# Reading a Nanobody Interface on a DUF3343 Domain

How does a small binding domain grip a surface that is greasy in one spot and charged in the next? The target is a DUF3343 domain-containing protein from Oscillospiraceae, and the binder is a nanobody. Every complex here is a computed model, and every binding outcome is a prediction scored from those models, not a measurement.

Target sequence: MNTTAVSMPSVTLAIKAKRMFNEQGFTCTVKRAANVSENGCTHMIVVNGAPEIVIAFLDKYNIAYGKLLGGAMPQ

Starting binder sequence: EVQLVESGGGLVQPGGSLRLSCVGSGRSLSTYTLGWYRQAPGQEPEFLARILLDGDAIYADSVKGRFTISRDLAKSTVYLQMDYLKPEDTAVYYCNAFNARLGVDAWGQGTQVTVSS

This is the structural model for those sequences.
């Protein structure tokens, strides 16, 4: 299962990312980040896709993000 | 279920170009995002490019400006145009059809590309 978690600077950006990923056939969930304090990120997205795909998507659509929290593991 | 078959691989000299094709059968390709990956011996698979449901494309930084993904839905085919090829591009190239909402993650069997003088 390929899933990727990325921290998000705001809930607004996380929701925007979720909408755009879902429109393109990915699954994307917004979650509150329990212990993320870097860059002030309080939310994250979890996307069904490999990390490079997820980051390329965010970059393509100019959606600001914090950092990659965990990569997908093929299984 | 969609089945994918890649073709167009081969031996090419550095600086050359090659166009890969991936033909789908079973279902219309318009319902999937369509991607290209490669894997060299002893290395992890590498994402290259993906066409999204709306036809827009995303690329890995390593191939931007050299590779172009495209599709022809009438021919049920996705393409990867590879220009300015380097020895480092030598790998088996795979196409992928993906839609998590439909539960589809289909792969072809791969086509070998070898860039060597």
């Amino acid at each position: 299962m390929n899933t990727t978690a990325v921290s998000m600077p705001s809930v607004t950006l996380a929701i925007k990312a979720k909408r755009m990923f879902n429109e393109q056939g990915f699954t994307c969930t917004v979650k509150r980040a329990a212990n993320v304090s870097e860059n002030g990120c309080t939310h994250m997205i979890v996307v069904n896709g490999a990390p490079e795909i997820v980051i390329a998507f965010l970059d393509k659509y100019n959606i600001a993000y914090g950092k990659l929290l965990g990569g997908a593991m093929p299984q | 279920e969609v089945q994918l078959v890649e073709s167009g691989g081969g031996l090419v000299q550095p600086g050359g170009s090659l166009r890969l094709s991936c033909v789908g059968s079973g279902r219309s390709l318009s319902t999937y995002t369509l991607g290209w990956y490669r894997q060299a011996p002893g290395q992890e698979p590498e994402f290259l490019a993906r066409i999204l449901l709306d036809g827009d494309a995303i690329y890995a930084d390593s191939v931007k400006g050299r590779f172009t993904i495209s599709r022809d839905l009438a021919k049920s085919t996705v393409y990867l145009q590879m220009d300015y090829l380097k020895p480092e591009d030598t790998a088996v190239y795979y196409c992928n059809a993906f839609n998590a909402r439909l539960g589809v993650d289909a792969w072809g069997q791969g086509t070998q590309v070898t860039v060597s003088s």

Residues are numbered sequentially along each chain, not by an antibody scheme.

The target site has two main parts. One helix offers A56 and F57, which are nonpolar, beside K60, which is positively charged, and Y61, which can both pack and hydrogen-bond. Next to it, Q24 ends a helix that runs into the loop G25, F26 and T27. M1 and N48 lie at the edge.

The starting binder meets the helix mostly through CDR2. L52 packs on target Q24, F57 and Y61, I58 packs on A56, F57 and K60, and D56 sits against K60. L53 and D54 hold Q24. From CDR3, F98 packs on F26 and N48, while the backbone of A100 hydrogen-bonds to the backbone of G25. This is the first baseline. Each variant below is compared with the baseline of its moment.

## 1. L53I/I58D/N99D

Could you give me your best estimate of whether L53I/I58D/N99D strengthens, weakens or preserves binding to the target?

Result: Weakens, by this estimate, and by a wide margin. In the baseline, CDR2 residue L53 holds target Q24 by packing and a backbone hydrogen bond, I58 packs on A56, F57 and K60, and CDR3 residue N99 only grazes G25. The variant gives no interface reliable enough to read. One likely problem is D58, whose charge suits nonpolar A56 and F57 poorly, even with K60 nearby. The baseline stays.

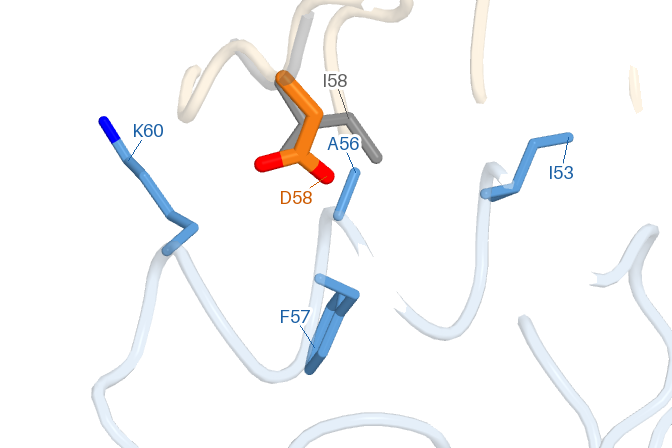
Close-up of I58D laid onto the earlier design's pose, with the old side chain gray, the new one orange, and target residues I53, A56, F57 and K60 blue. Throughout, dashed lines are the polar contacts of just the one model drawn; some don't hold up in repeat predictions, and the text doesn't count them.

## 2. L53S/N99Y/R101T

Could L53S/N99Y/R101T weaken the interaction with the target?

Result: Yes, it likely weakens it a great deal. L53 again starts out packed on target Q24, while N99 and R101, both in CDR3, make only light contact, N99 with G25 and R101 with N22 and G25. No trustworthy pose emerges for the variant, so its new contacts are unknown. Serine is smaller and more polar than leucine, which may cost packing on Q24, but the three mutations cannot be separated. The baseline stays.

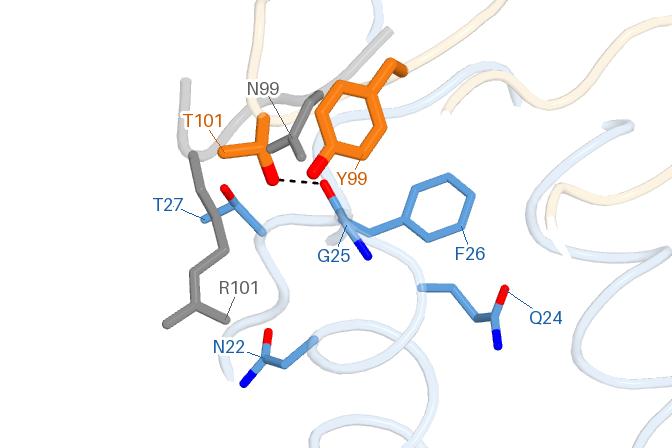
Close-up of N99Y and R101T, with target residues N22, Q24, G25, F26 and T27.

## 3. L53I/A100S

How would L53I/A100S change the binder's engagement with the target?

Result: It is predicted to strengthen engagement, by a clear but not large step. I53 keeps both the packing and the backbone hydrogen bond that L53 made to Q24. In CDR3, S100 keeps the backbone pairing with G25, and its side chain adds hydrogen bonds to T27, including one to the T27 backbone. Nearby, T33 now packs on F26, and D54 adds packing and a backbone hydrogen bond to Q24. The contacts do not show which mutation matters more. I53 and S100 both enter the new baseline.

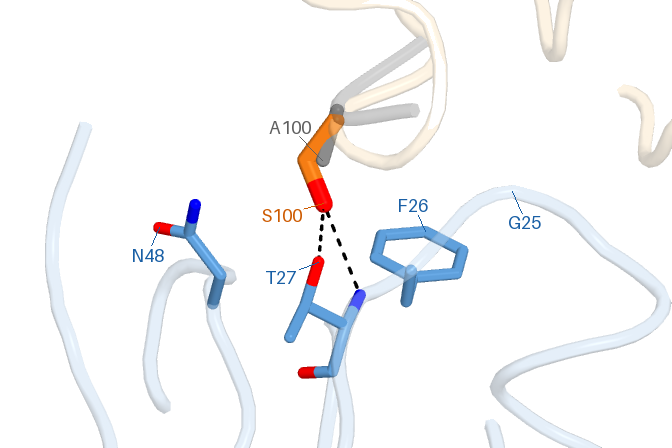
Close-up of A100S, with target residues G25, F26, T27 and N48.

## 4. L52I/D54L/F98P

Briefly: L52I/D54L/F98P and binding?

Result: Impairs it severely, according to the prediction. All three positions are busy in the baseline. In CDR2, L52 packs on Q24, F57 and Y61, and D54 packs on Q24 and hydrogen-bonds to it. In CDR3, F98 packs on M1 and F26. The modelled variant has no dependable interface. Proline lacks the aromatic ring that F98 offers F26, which may contribute, though the blame could lie with any of the three. The baseline stays.

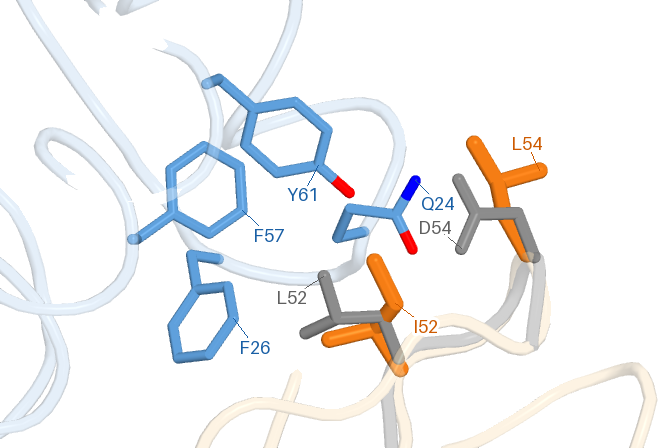
Close-up of L52I and D54L laid onto the earlier design's pose, with target residues Q24, F26, F57 and Y61.

## 5. I53N/D56Q/Y59V

Could you give me your best estimate of whether I53N/D56Q/Y59V strengthens, weakens or preserves binding to the target?

Result: Weakens, by this estimate, and strongly. These are all CDR2 positions. I53 holds Q24, D56 packs on K60 and hydrogen-bonds to Y61, and Y59 makes slight contact with A56. The variant's contacts cannot be read with any confidence. Glutamine is polar but uncharged, so D56Q removes a negative charge beside positive K60, a plausible part of the loss. The baseline stays.

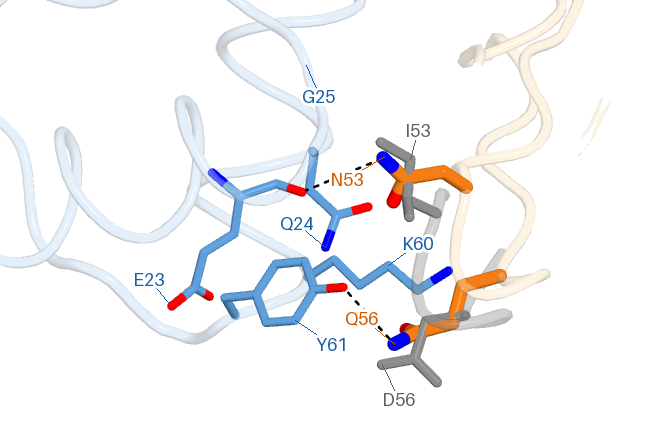
Close-up of I53N and D56Q, with target residues E23, Q24, G25, K60 and Y61.

## 6. R50P

Could R50P weaken the interaction with the target?

Result: Unlikely; it is expected to stay about the same. R50, at the start of CDR2, packs on target I53, and P50 makes no lasting contact with the target. Elsewhere, the side chain of T33 gains a hydrogen bond to the Q24 backbone. That gain may offset the lost packing, which suggests that R50 contributes little here. With no predicted improvement, R50 stays in the baseline.

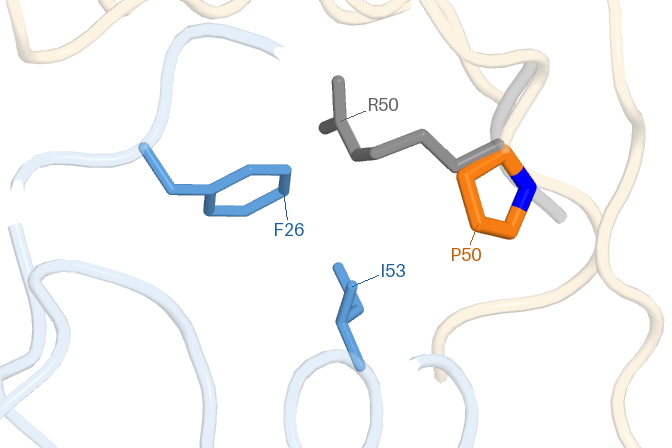
Close-up of R50P, with target residues F26 and I53.

## 7. I53V/D54G/D105W

How would I53V/D54G/D105W change the binder's engagement with the target?

Result: It is predicted to weaken engagement greatly. In CDR2, I53 and D54 both hold Q24 by packing and backbone hydrogen bonds, and the D54 side chain adds another. D105, in CDR3, only brushes M1. The variant yields no pose worth interpreting. Glycine has no side chain with which to replace D54's hydrogen bond, a likely but unproven contributor. The baseline stays.

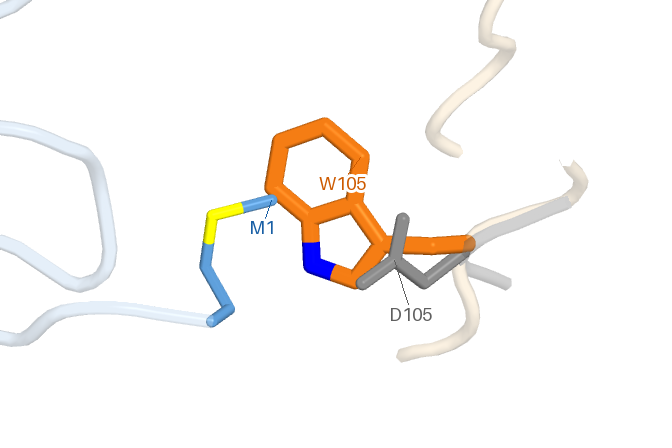
Close-up of D105W laid onto the earlier design's pose, with target residue M1.

## 8. F98H

Briefly: F98H and binding?

Result: Impairs it, by a plain margin in the prediction. F98, in CDR3, packs on both M1 and F26. H98 still packs on F26 but loses M1. Histidine is aromatic too, but smaller and more polar than phenylalanine, which probably makes it a weaker partner for these two nonpolar residues. Only one residue changes, so the predicted loss belongs to this mutation. F98 stays in the baseline.

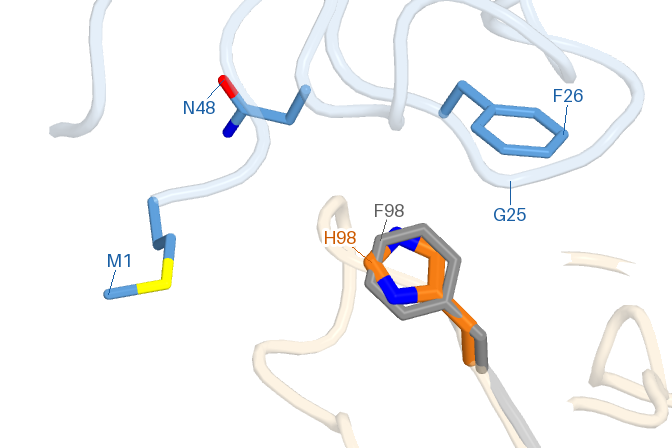
Close-up of F98H, with target residues M1, G25, F26 and N48.

## 9. Y32L/T33A/D54N

Could you give me your best estimate of whether Y32L/T33A/D54N strengthens, weakens or preserves binding to the target?

Result: Strengthens, by this estimate, and by a wide margin. In CDR1, position 32 has no lasting target contact before or after, and A33 touches Q24 and F26 only lightly where T33 packed on F26. In CDR2, N54 keeps the packing and backbone hydrogen bond to Q24, but its side chain now hydrogen-bonds to Y61 instead of Q24. D56 also gains packing on Y61. The new contacts centre on Y61, yet no variant isolates N54, so the credit stays shared. L32, A33 and N54 all join the baseline.

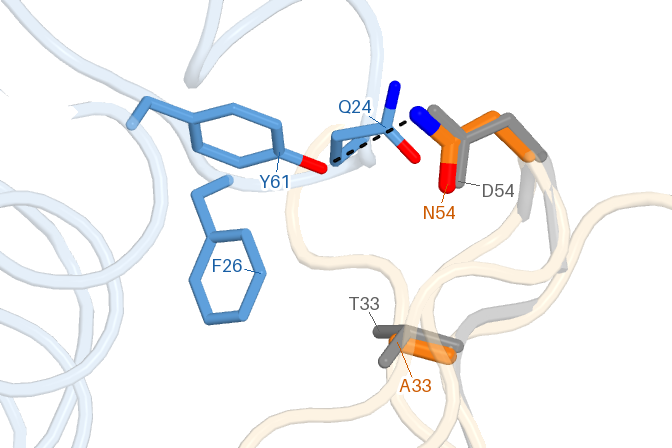
Close-up of T33A and D54N, with target residues Q24, F26 and Y61.

## 10. D56M

Could D56M weaken the interaction with the target?

Result: Yes, it likely weakens it, and severely. D56, in CDR2, packs on K60 and Y61 and hydrogen-bonds to Y61. M56 keeps the packing but loses the hydrogen bond. Around it, L52 trades its packing on Y61 for F26, and I58 gains F57. Those nonpolar gains do not rescue the prediction. Methionine has no charge to set against K60, which probably matters here. D56 stays in the baseline.

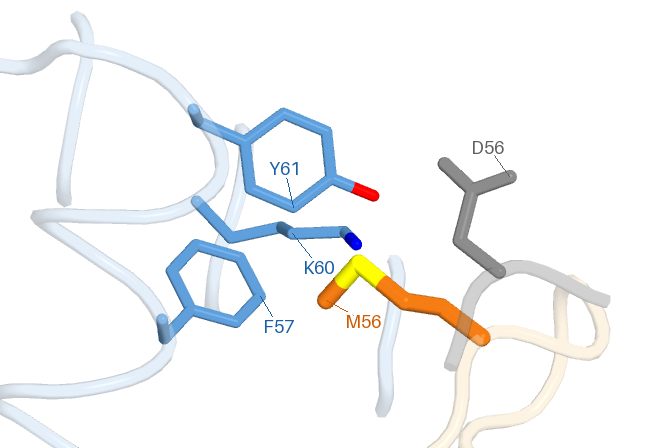
Close-up of D56M, with target residues F57, K60 and Y61.

## 11. L52Y/I58T/S100F

How would L52Y/I58T/S100F change the binder's engagement with the target?

Result: It is predicted to weaken engagement by a large amount. In CDR2, L52 packs on Q24, F57 and Y61, and I58 on A56 and K60. In CDR3, S100 packs on N48 and hydrogen-bonds to G25 and T27. The variant's interface is too uncertain to describe. Phenylalanine is far bulkier than serine and may not fit at position 100, but the other two mutations are equally open to suspicion. The baseline stays.

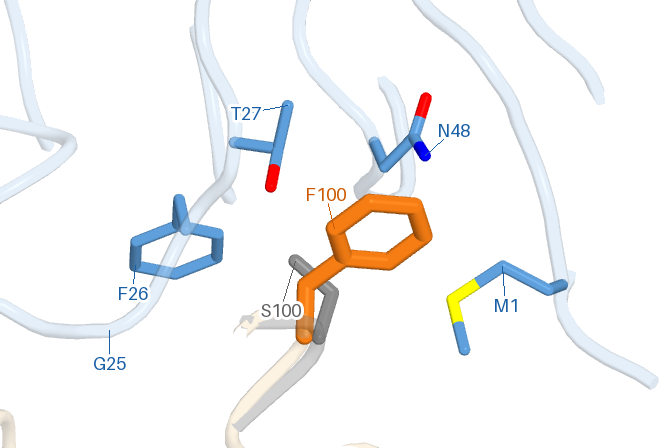
Close-up of S100F, with target residues M1, G25, F26, T27 and N48.

## 12. R50K/D56M/S100T

Briefly: R50K/D56M/S100T and binding?

Result: Impairs it badly, by prediction. R50 has only light contact with F26 and target I53, whereas D56 and S100 are well engaged, D56 with K60 and Y61, S100 with G25, T27 and N48. No firm pose is available for the variant. D56M alone already carries a large predicted loss, so it could account for this one, leaving R50K and S100T unjudged. The baseline stays.

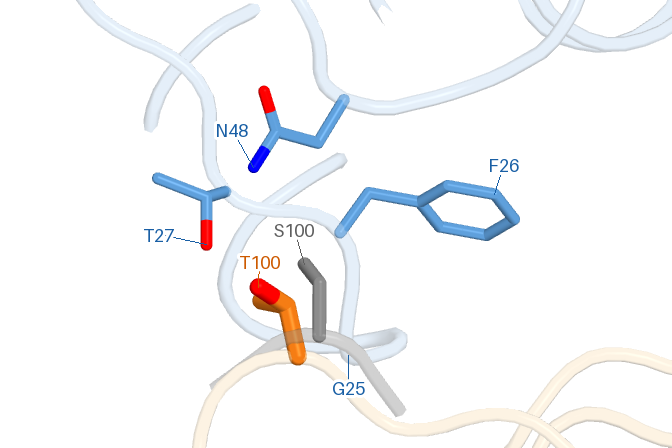
Close-up of S100T laid onto the earlier design's pose, with target residues G25, F26, T27 and N48.

## 13. A33L/I58D/R101N

Could you give me your best estimate of whether A33L/I58D/R101N strengthens, weakens or preserves binding to the target?

Result: Weakens, by this estimate, and heavily. A33, in CDR1, lightly touches Q24 and F26. I58, in CDR2, packs on A56 and K60. R101, in CDR3, hydrogen-bonds to N22 and packs on N22, G25 and F26. The variant's contacts cannot be trusted. Asparagine is shorter than arginine and uncharged, so it may not cover the same ground, though I58D or A33L could be just as costly. The baseline stays.

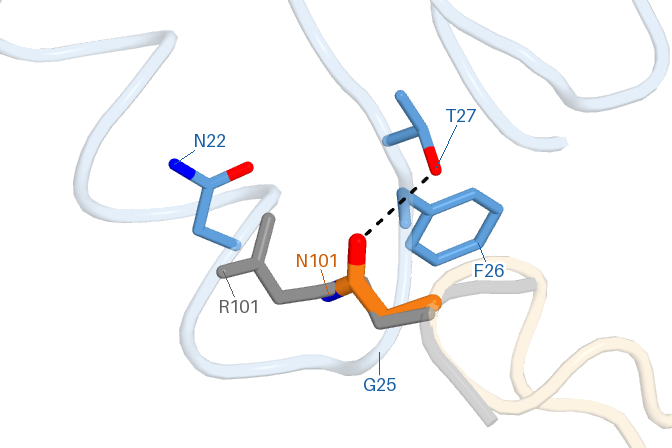
Close-up of R101N, with target residues N22, G25, F26 and T27.

## 14. S100A

Could S100A weaken the interaction with the target?

Result: Unlikely; it is expected to stay about the same. A100 keeps the backbone pairing with G25 but loses the serine side chain's hydrogen bonds to G25 and T27 and its packing on N48. R101 also loses its hydrogen bond to N22 and its packing on F26. The contacts do not explain why so much can go at so little predicted cost. In this setting, the serine side chain seems to add little. S100 stays in the baseline.

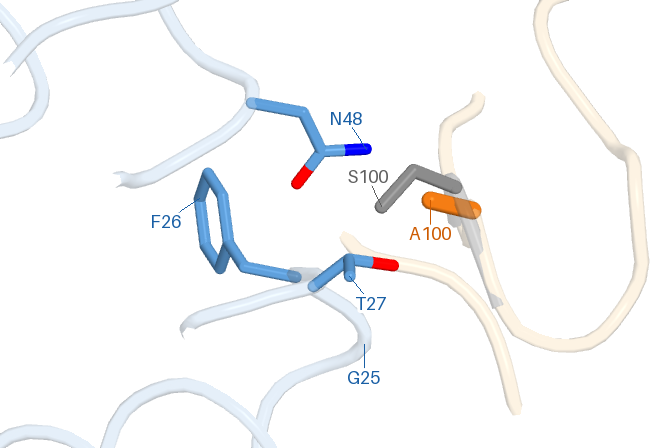
Close-up of S100A, with target residues G25, F26, T27 and N48.

## 15. D56F/F98S

How would D56F/F98S change the binder's engagement with the target?

Result: It is predicted to weaken engagement drastically. In CDR2, F56 still packs on K60 and Y61 but loses D56's hydrogen bond to Y61. In CDR3, S98 has no lasting contact where F98 packed on F26. S100 loses its side-chain hydrogen bonds to G25 and T27, while R50 gains packing on target I53. Serine is too small and polar to replace an aromatic ring, a probable factor alongside the lost charge at 56. The baseline stays.

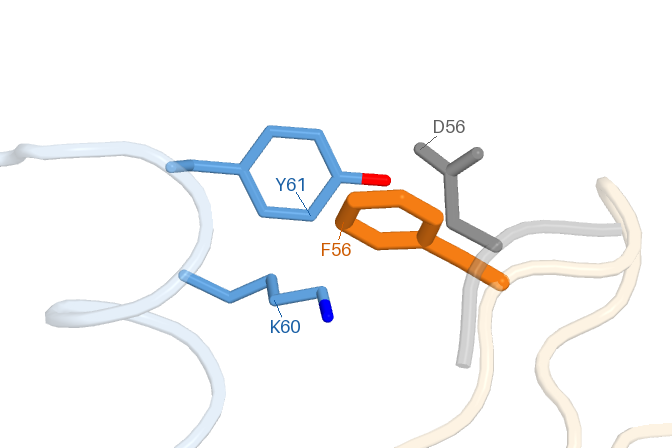
Close-up of D56F, with target residues K60 and Y61.

## 16. L52A/F98W/S100A

Briefly: L52A/F98W/S100A and binding?

Result: Impairs it profoundly, the prediction says. L52 packs on Q24, F57 and Y61, F98 packs on F26, and S100 hydrogen-bonds to G25 and T27. The variant has no pose solid enough to compare. S100A alone is predicted to be nearly neutral, so suspicion falls on L52A, F98W or the combination. Alanine is much smaller than leucine and probably gives up packing. The baseline stays.

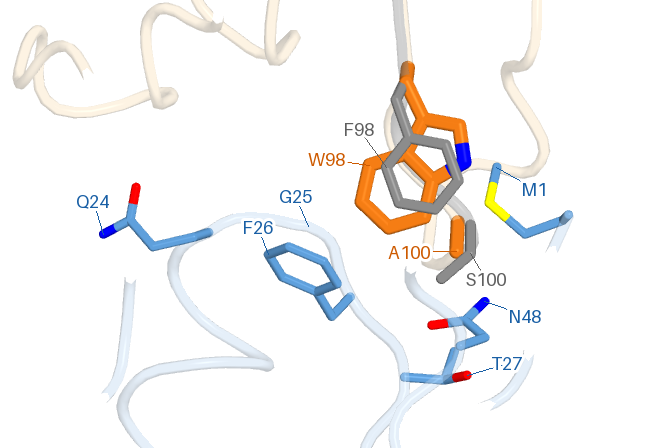
Close-up of F98W and S100A, with target residues M1, Q24, G25, F26, T27 and N48.

## 17. R50L

Could you give me your best estimate of whether R50L strengthens, weakens or preserves binding to the target?

Result: Strengthens, by this estimate, and plainly. R50, in CDR2, only skims F26 and target I53, while L50 packs on F26. I58 gains packing on F57, and D56 gives up its packing on Y61. Leucine is nonpolar and probably suits F26 better than a charged arginine does. As the only mutation here, it earns the predicted gain. L50 enters the baseline.

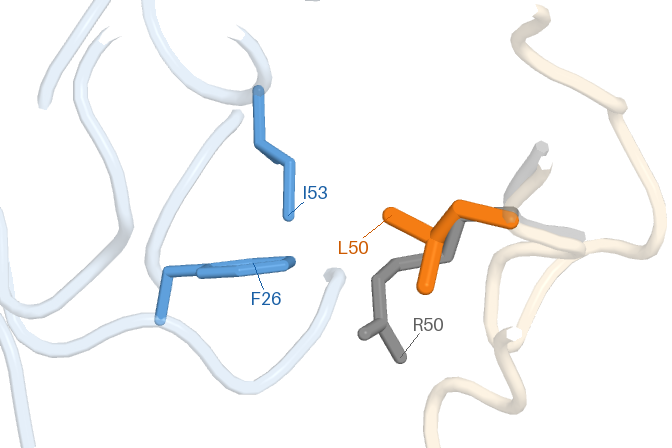
Close-up of R50L, with target residues F26 and I53.

## 18. I58F/F98N/S100T

Could I58F/F98N/S100T weaken the interaction with the target?

Result: Yes, it likely weakens it very strongly. In CDR2, F58 packs on A56, F57 and K60 just as I58 does. In CDR3, T100 keeps the hydrogen bonds to G25 and T27 but loses packing on M1, and N98 swaps F98's packing on F26 for slight contact with M1 and G25. L52 gains F26, while A57 loses a backbone hydrogen bond to K60. Polar asparagine is probably a poor match for F26, though the mutations are not separated. The baseline stays.

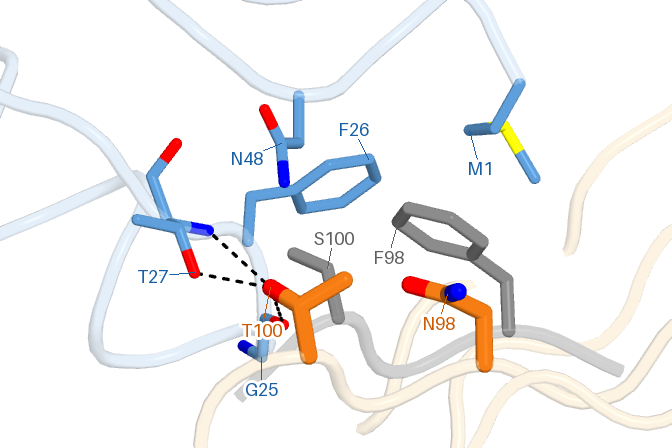
Close-up of F98N and S100T, with target residues M1, G25, F26, T27 and N48.

## The final design

The best design overall is the baseline after R50L. It carries Y32L/T33A/R50L/L53I/D54N/A100S relative to the start and is predicted to bind far better than the starting binder.

Final binder sequence: EVQLVESGGGLVQPGGSLRLSCVGSGRSLSTLALGWYRQAPGQEPEFLALILINGDAIYADSVKGRFTISRDLAKSTVYLQMDYLKPEDTAVYYCNAFNSRLGVDAWGQGTQVTVSS

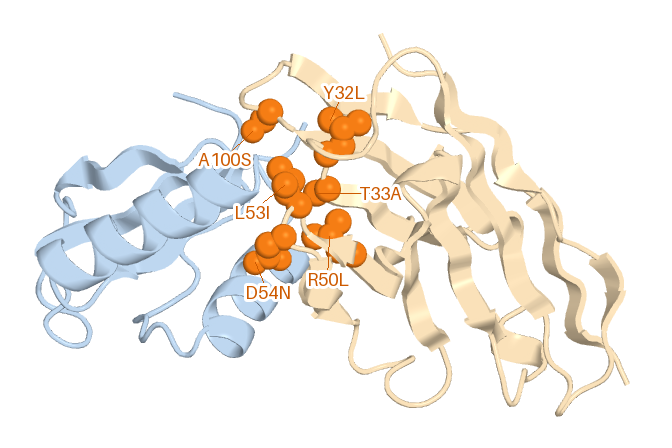
The whole final complex, with the target pale blue, the binder pale orange, and the side chains that differ from the start shown as orange spheres.

## What this target wants from a binder

The predictions favor a nonpolar CDR2 framed by a few well-placed polar groups. Position 56 wants aspartate, beside K60 and Y61: methionine alone is predicted to be very costly, and glutamine and phenylalanine appear only in failing groups. Position 98 wants phenylalanine against F26. Histidine alone is predicted to be worse, while proline, serine, tryptophan and asparagine fail only in company. Position 50 favors leucine, which reaches F26; proline, also nonpolar but without lasting contact, brings no predicted gain over arginine.

Other lessons are less certain. Leucine at 52 and isoleucine at 58 supply packing on the F57 helix, and every group that replaces either one is predicted to do far worse. Aspartate at 58 appears in two of those groups, so a charge there looks unwise. Isoleucine at 53 and asparagine at 54 hold Q24, and asparagine also reaches Y61, but both arrived with other mutations. At position 100, serine and alanine look nearly equivalent, so the backbone pairing with G25 may matter more than the side chain; phenylalanine and threonine remain unresolved. The safest course is to keep the aspartate at 56 and the phenylalanine at 98, keep CDR2 packed against the helix, and test changes singly where groups have left the cause unclear.